A glutamate, set near the start of a helix just after two consecutive prolines, was the most distinctive residue of the site addressed on this CopG family transcriptional regulator from Acuticoccus. All structures were models, and whether a substitution strengthened, weakened or maintained binding was decided by computation, not measurement.

The target sequence was: MSRTSLLRAAMLAVAAMGVTPAIAADPSEHTMHVYKTPWCGCCGSWTDYMKSLGYRVEVTELDDLTSLRRQAAVPDEVRGCHITAVDGYVLEGHVPPEAIAKLLDERPDVHGIAVPGMPRGSIGMGDDPKARYDVVTFGAGTAQNSSIFYQAGR

The starting 71-residue minibinder was: DIITKILIIIQIKIMYEQYRRAYNAMKRAIKRAKKPGPKGKSYIKYLRKRMKKMYKQYKFQLKILLYLLLL

The two are predicted to dock like this:
């Protein structure tokens, strides 16, 4: 191969690398579809916070989320209080914006991420500057086990 | 040859515009996240860390293209 051909190949390889990850972290580029019960105040607070960050949010209120969780294959062990769909991922519960940005940057081969329960100090659950809680994956390949995706408060 | 150098110059321009758009998008995201409360602090720190990584990647790619242009 000639030196010119090697230079052109190197140039194309560099060009293919791009600098696209920052767009994935821009909330205004994404629509969240939030499914919550009408009476969930903390879910509403979480939703309002995501709007304030620039996400486009579409809310569907359902009296019972059981059927939707089953269809989304959300394990009982990671169940929170509401369900969000964004860019083909499922978010269960009060997922913090850092974890959402990480998810959309890295695009791991999982069905979704979850914050089990309603940890004190999570988005929508009051202010606690010392809050520590885990964000876990679910639906990774054939695995039923969750793994820690992000550690909030760290 | 001259065709290769023209292609390198075009790639430098494309890469700069991609970086400029991404930088501005991150600046807007940080501005929105400066709303009051401790919850915004850790998110802004995360976004700034992402901006630093993006800049390092851009600089590295630019150095390679400028080197190729001078050969």
């Amino acid at each position: 191969m000639s030196r010119t051909s090697l230079l052109r190949a190197a140039m194309l390889a560099v060009a293919a690398m791009g600098v696209t990850p920052a767009i994935a972290a821009d909330p205004s580029e994404h629509t969240m579809h939030v499914y919550k019960t009408p009476w969930c105040g903390c879910c509403g607070s979480w939703t309002d916070y995501m709007k304030s960050l620039g996400y486009r949010v579409e809310v569907t209120e359902l009296d019972d989320l059981t059927s939707l969780r089953r269809q989304a294959a959300v394990p009982d062990e990671v169940r929170g209080c509401h369900i969000t769909a964004v860019d083909g991922y499922v978010l269960e519960g009060h997922v913090p914006p850092e974890a959402i940005a990480k998810l959309l940057d890295e695009r791991p081969d999982v069905h979704g991420i979850a914050v089990p329960g309603m940890p004190r100090g999570s988005i929508g659950m009051g202010d606690d500057p010392k809050a520590r809680y885990d964000v876990v994956t679910f639906g990774a390949g054939t695995a039923q086990n969750s793994s820690i995706f992000y550690q909030a408060g760290r | 040859d001259i065709i290769t150098k023209i292609l390198i110059i075009i790639q430098i321009k494309i890469m700069y515009e991609q970086y400029r758009r991404a930088y501005n998008a991150m600046k807007r995201a940080i501005k929105r996240a400066k709303k009051p409360g401790p919850k915004g602090k850790s998110y802004i720190k995360y976004l700034r860390k992402r901006m630093k990584k993006m800049y390092k990647q851009y600089k590295f790619q630019l150095k390679i293209l400028l080197y190729l242009l001078l050969l």

The binder had two helices joined by a loop. Its Ser42, Tyr43 and Tyr46 gathered around that glutamate, target Glu98, while its far end lay along the target's Leu7, Met11 and Val14. Each step altered the parent sequence, meaning the best design so far.

The first step, Leu47 to His with Arg50 to Leu, was predicted to be highly detrimental to binding relative to the parent sequence. No reliable bound arrangement emerged. Leu47 had made no consistent target contact, whereas Arg50 had formed a salt bridge with target Asp105 that leucine could not replace. That loss was a plausible cause, although the histidine might also have disturbed the binder itself.

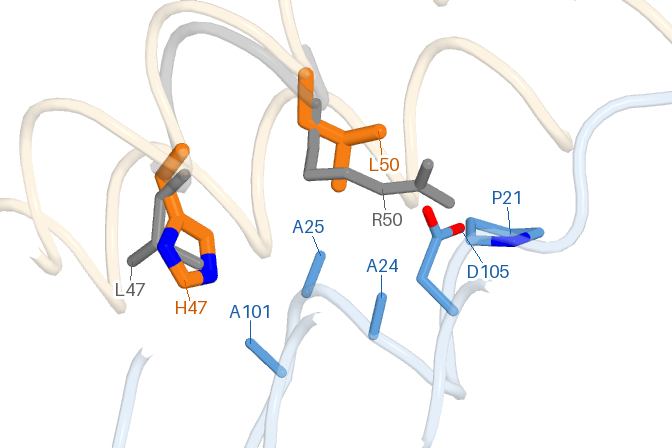
Arg50 to Leu and Leu47 to His near target Ala25, Ala101 and Asp105, with old side chains gray, new ones orange and target residues blue. Each close-up shows one of several predicted models, with close polar atoms joined by dashes; the text goes by what most predictions agree on, which may be fewer bonds.

With the parent sequence as the baseline, Leu7 to Phe and Gln11 to Met kept predicted affinity about level. Both binder positions still rested against target Met11, though position 11 lost its contact with Ala15. This greasy surface apparently accepted other nonpolar side chains without rewarding them, and neither substitution was retained.

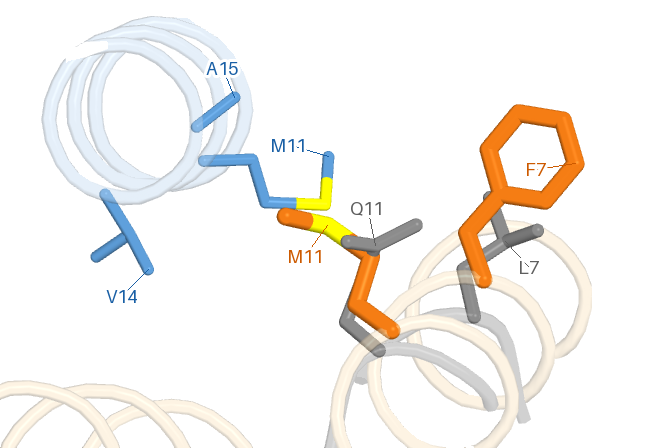
Gln11 to Met and Leu7 to Phe beside target Met11, Val14 and Ala15.

The variant combining Lys39 to Asn with Tyr46 to Arg appeared in the models to have far lower affinity than its parent. It could not be placed with confidence. From the binder's loop, Lys39 had paired with target Asp127 and hydrogen-bonded to the backbone of Gly121 and Gly126. Tyr46 had lain across target Glu98, Ala101 and Lys102, where arginine would remove a flat ring and bring positive charge near a lysine. Either substitution could have been responsible.

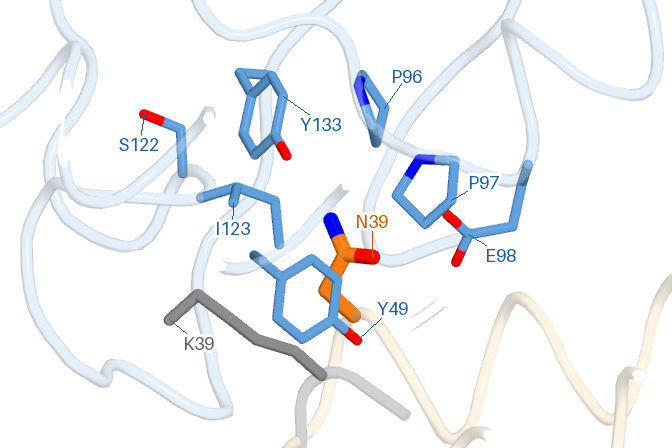
Lys39 to Asn, superimposed on the parent's pose, near target Tyr49, Glu98, Ile123 and Tyr133.

Lys35 to Phe with Tyr46 to His was likely, by computation, to be very harmful to binding. The complex was again unresolved. Since Lys35 had no persistent partner on the target, suspicion fell on position 46, where the smaller, more polar histidine might cover target Ala101 poorly. An effect of phenylalanine on the loop could not be excluded.

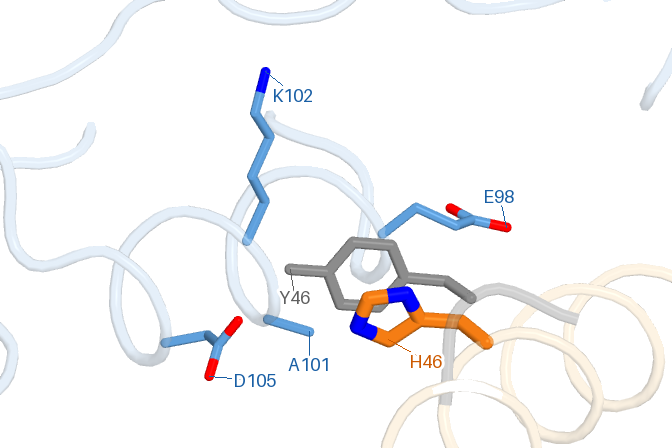
Tyr46 to His beside target Glu98, Ala101, Lys102 and Asp105.

Against the same parent, Arg32 to Tyr and Tyr43 to Ile lowered predicted affinity sharply, leaving no dependable pose. Arg32 had formed a salt bridge with target Asp26 and a hydrogen bond to the backbone of Leu53. Tyr43 had nestled against target Leu53, Pro97 and Glu98. A rigid ring in place of the flexible arginine, or a beta-branched residue in the helix, might each have spoiled this region.

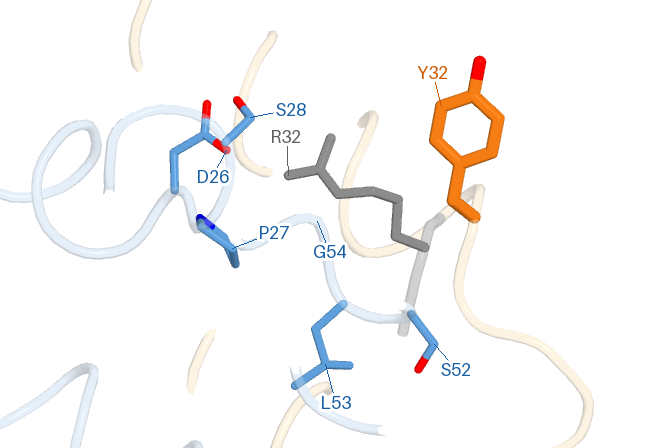
Arg32 to Tyr, overlaid on the parent's pose, near target Asp26, Ser52, Leu53 and Gly54.

Computed affinity for the Tyr19 to Val and Tyr43 to Met variant seemed much lower than for the parent. No convincing complex was found. Binder Tyr19 had only grazed target Val19, so the more evident loss was the ring at position 43, whose fit against target Leu53 and Pro97 a slender methionine might not reproduce. The valine was not tested separately.

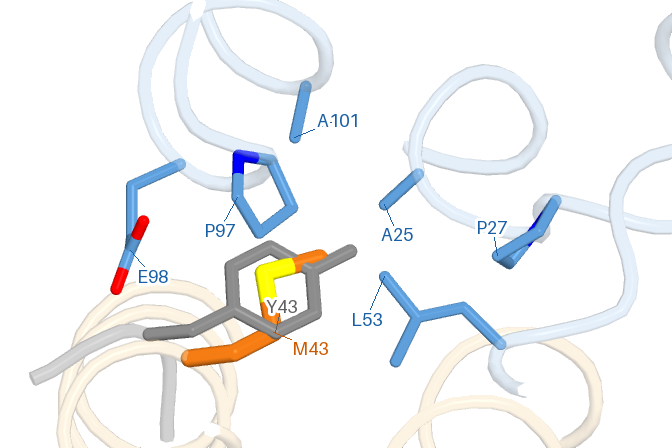
Tyr43 to Met among target Leu53, Pro97, Glu98 and Ala101.

Ala22 to Ser with Tyr46 to Trp was predicted to be roughly neutral for binding. Binder position 22 remained at the fringe of the interface. Tryptophan covered the same target residues as tyrosine, Glu98, Ala101 and Lys102, but lacked its hydrogen bond to the Lys102 backbone. This suggested that a broad aromatic face mattered more than the hydroxyl. The parent sequence was kept.

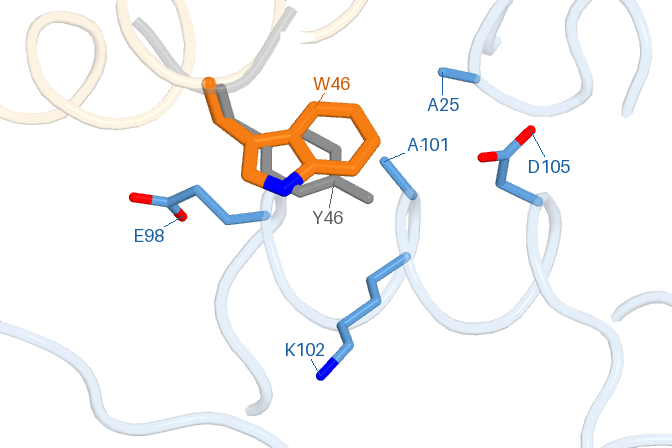
Tyr46 to Trp against target Glu98, Ala101 and Lys102.

Measured against the parent's prediction, Tyr46 to Arg with Leu68 to Val greatly reduced expected affinity and yielded no trustworthy pose. Leu68 had reached target Leu7 and Ala10, which the shorter valine might miss. Arginine at position 46 had now accompanied a steep decline with two different partners, strengthening the case for a large ring there.

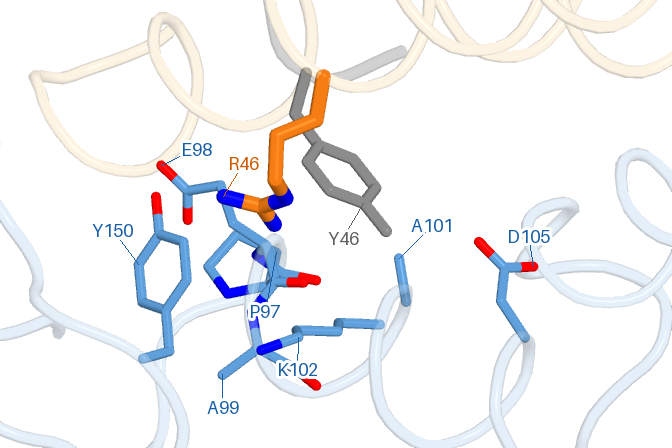
Tyr46 to Arg, placed on the parent's pose, near target Glu98, Ala101, Lys102 and Asp105.

The Leu47 to Asp and Leu65 to Phe variant appeared to have far weaker predicted binding, with no settled placement. Leu65 had leaned on target Val14, where phenylalanine might be too bulky. Leu47 had no lasting target contact, yet both polar replacements coincided with large declines, so it may have supported the binder's own fold.

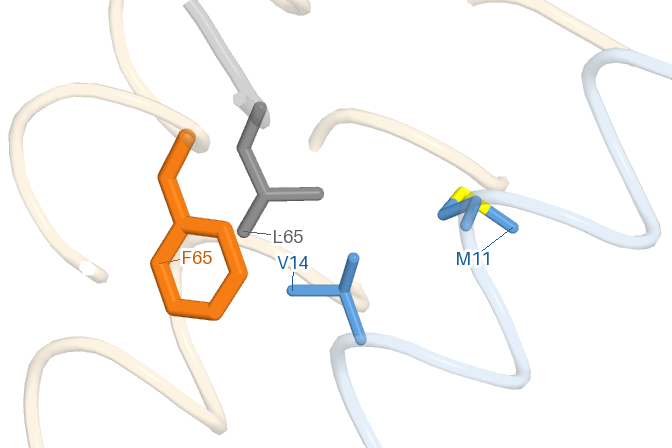
Leu65 to Phe, superimposed on the parent's pose, beside target Met11 and Val14.

Gln11 to Tyr with Tyr43 to Leu was expected to be about neutral for binding and was not carried forward. Binder position 11 shifted from target Met11 and Ala15 to Val14. Leucine preserved the packing against target Leu53, Pro97 and Glu98, although the hydrogen bonds from binder positions 42 and 43 to Glu98 disappeared. An aromatic ring was thus dispensable at 43, and the contrast with isoleucine and methionine reflected either side-chain shape or their accompanying substitutions.

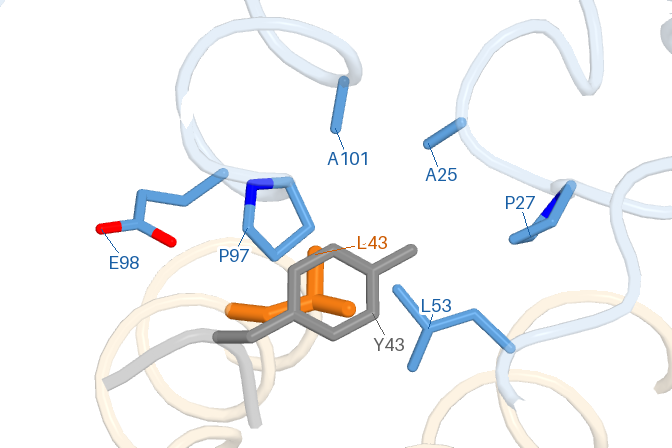
Tyr43 to Leu against target Leu53, Pro97 and Glu98.

Taking the parent as the baseline, Thr4 to Lys and Ala25 to His lowered predicted affinity, plainly though less severely than the earlier declines. The bound arrangement was uncertain. Binder Thr4 had brushed target Thr4 and Arg8, so lysine risked charge repulsion. Binder Ala25 had sat against target Asp26, perhaps leaving too little room for histidine.

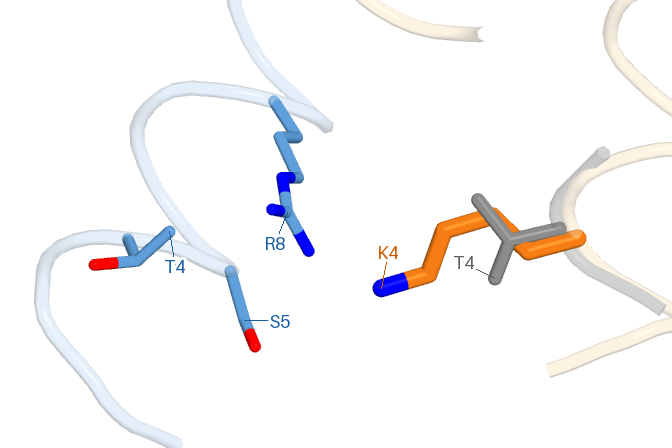
Thr4 to Lys near target Thr4, Ser5 and Arg8.

In the models, the Gln11 to Asn and Ala33 to Gly variant seemed to bind far more weakly than its parent and lacked a credible pose. Asparagine, shorter than the glutamine, methionine and tyrosine tolerated at this position, might not reach the nonpolar face around target Met11. Ala33 had scarcely met target Leu53, but glycine could have loosened the binder's loop.

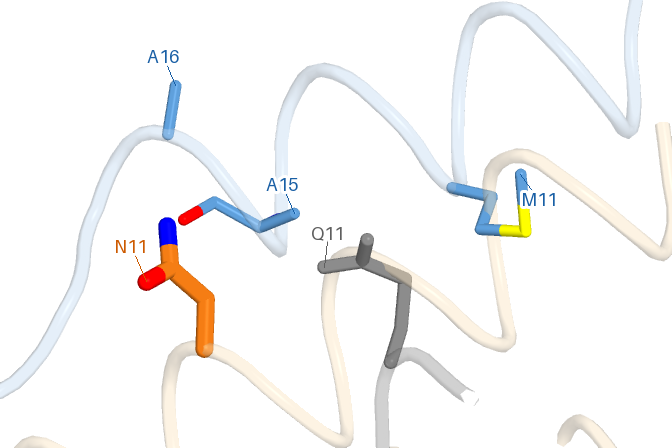
Gln11 to Asn, overlaid on the parent's pose, near target Met11, Ala15 and Ala16.

Lys39 to Asn with Ile64 to Met was predicted to be beneficial for binding, and this variant became the parent sequence. Asparagine gave up the lysine's salt bridge and its bonds to the target glycines, instead hydrogen-bonding to Asp127 and resting on Tyr49. Met64 touched target Val14 more lightly than isoleucine had, and hydrogen bonds to Glu98 were lost, so the contacts did not readily explain the gain. Asn39 was evidently acceptable, which pointed to Arg46 as the likelier problem in their earlier pairing.

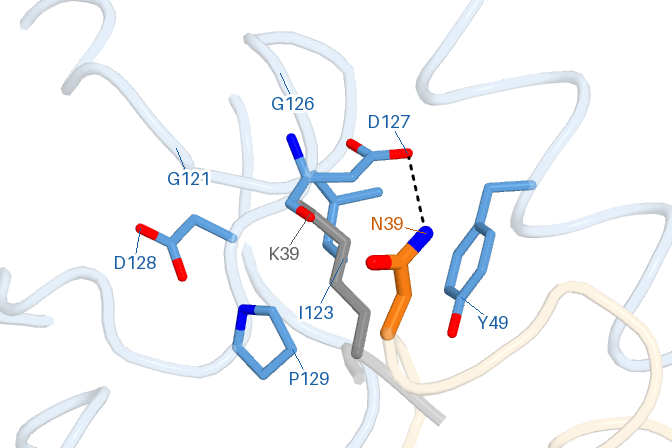
Lys39 to Asn near target Tyr49, Gly121, Gly126 and Asp127.

With this new parent as the baseline, Arg32 to Tyr and Ala33 to Leu cut predicted affinity steeply, and no reliable complex formed. Arg32 had still been lying against target Leu53 and Gly54 and bonding to the Leu53 backbone. This second decline with Tyr32 suggested that a bulky ring fitted poorly there, although leucine might also have crowded the adjacent loop.

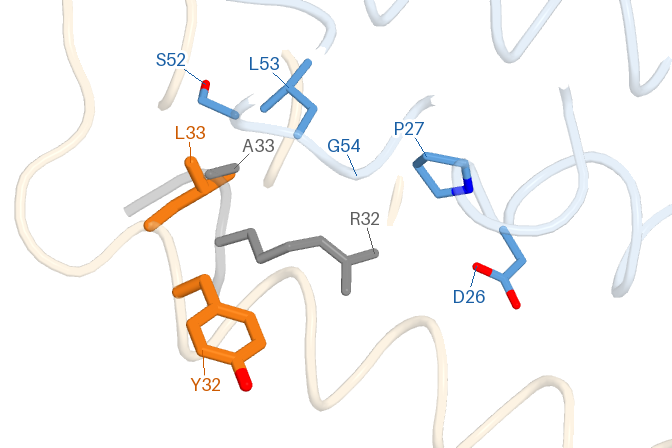
Arg32 to Tyr and Ala33 to Leu, placed on the parent's pose, near target Ser52, Leu53 and Gly54.

The computed affinity of the Ile8 to Thr and Leu71 to Glu variant appeared far below the parent's. Glu71 gained a salt bridge with target Arg8, but gave up the leucine's packing on Leu7 and its backbone hydrogen bond to Arg3. Thr8 left target Met11, as did binder Leu7. A new charge pair apparently could not compensate for lost nonpolar contact along this target helix.

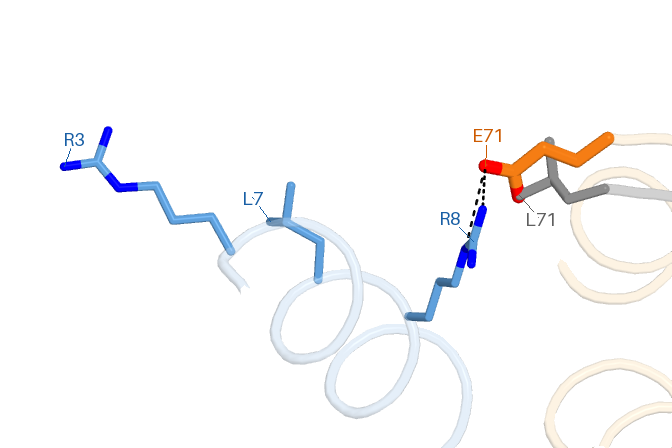
Leu71 to Glu beside target Arg3, Leu7 and Arg8.

Arg32 to Met with Ser42 to Pro was predicted to be strongly beneficial for binding, and both were retained. Methionine settled on target Ser52 in place of Leu53 and Gly54, while proline kept the serine's contact with Glu98. The loop also rearranged: binder Lys35 now lay on target Tyr49 and Ile123, and binder Pro36 moved from Tyr49 to Asp127. Proline near the start of the second helix may have steadied this conformation, and methionine may have offered a flexibility that tyrosine lacked, but their contributions were not separated.

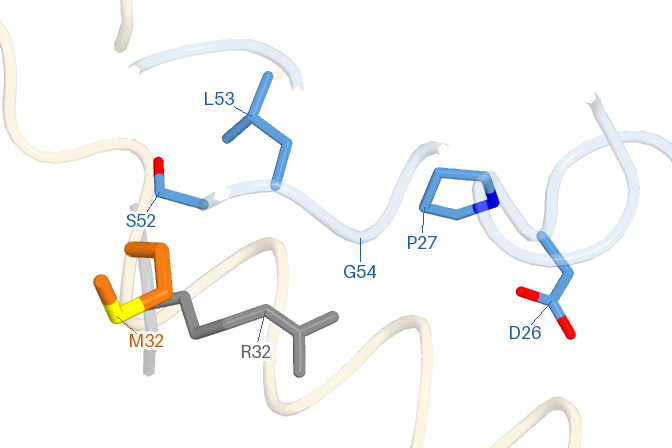
Arg32 to Met near target Asp26, Ser52, Leu53 and Gly54.

This variant was the best design overall. It carried Met32, Asn39, Pro42 and Met64, had a confidently modelled interface, and was predicted to bind far better than the starting design.

Its sequence was: DIITKILIIIQIKIMYEQYRRAYNAMKRAIKMAKKPGPNGKPYIKYLRKRMKKMYKQYKFQLKMLLYLLLL

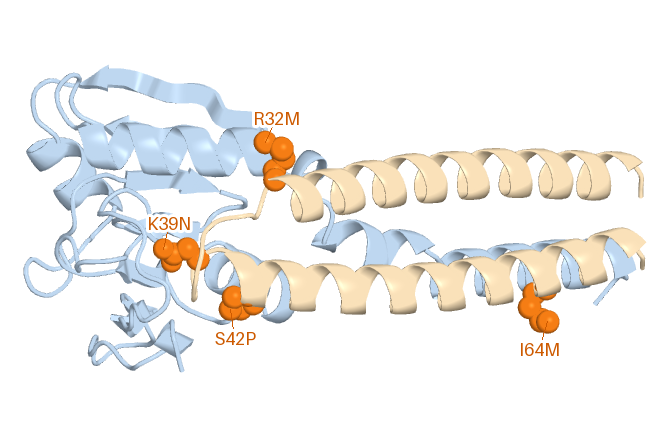
The whole final complex, with the target pale blue, the binder pale orange and side chains differing from the start shown as orange spheres.

Taken together, the predictions favored close packing around the target's Glu98 helix. That meant a large aromatic residue, tyrosine or tryptophan, at binder position 46 over Ala101, tyrosine or leucine at 43 against Leu53 and Pro97, and proline at 42 in combination with methionine at 32. In the best model, binder Lys35 and Asn39 held the loop against target Tyr49 and Ile123, with a salt bridge to Asp127 and hydrogen bonds to Gly121 and Tyr133, respectively. Nonpolar side chains at binder positions 7, 8, 64, 65, 68 and 71 covered the target helix from Leu7 to Val14.

With the caution that every substitution was tested in a pair, the predictions argued against arginine or histidine at 46, isoleucine or methionine at 43, tyrosine at 32, polar residues at 47 and the removal of Arg50. They also disfavored trading nonpolar contact along the target's first helix for polar or charged groups, even when a salt bridge resulted.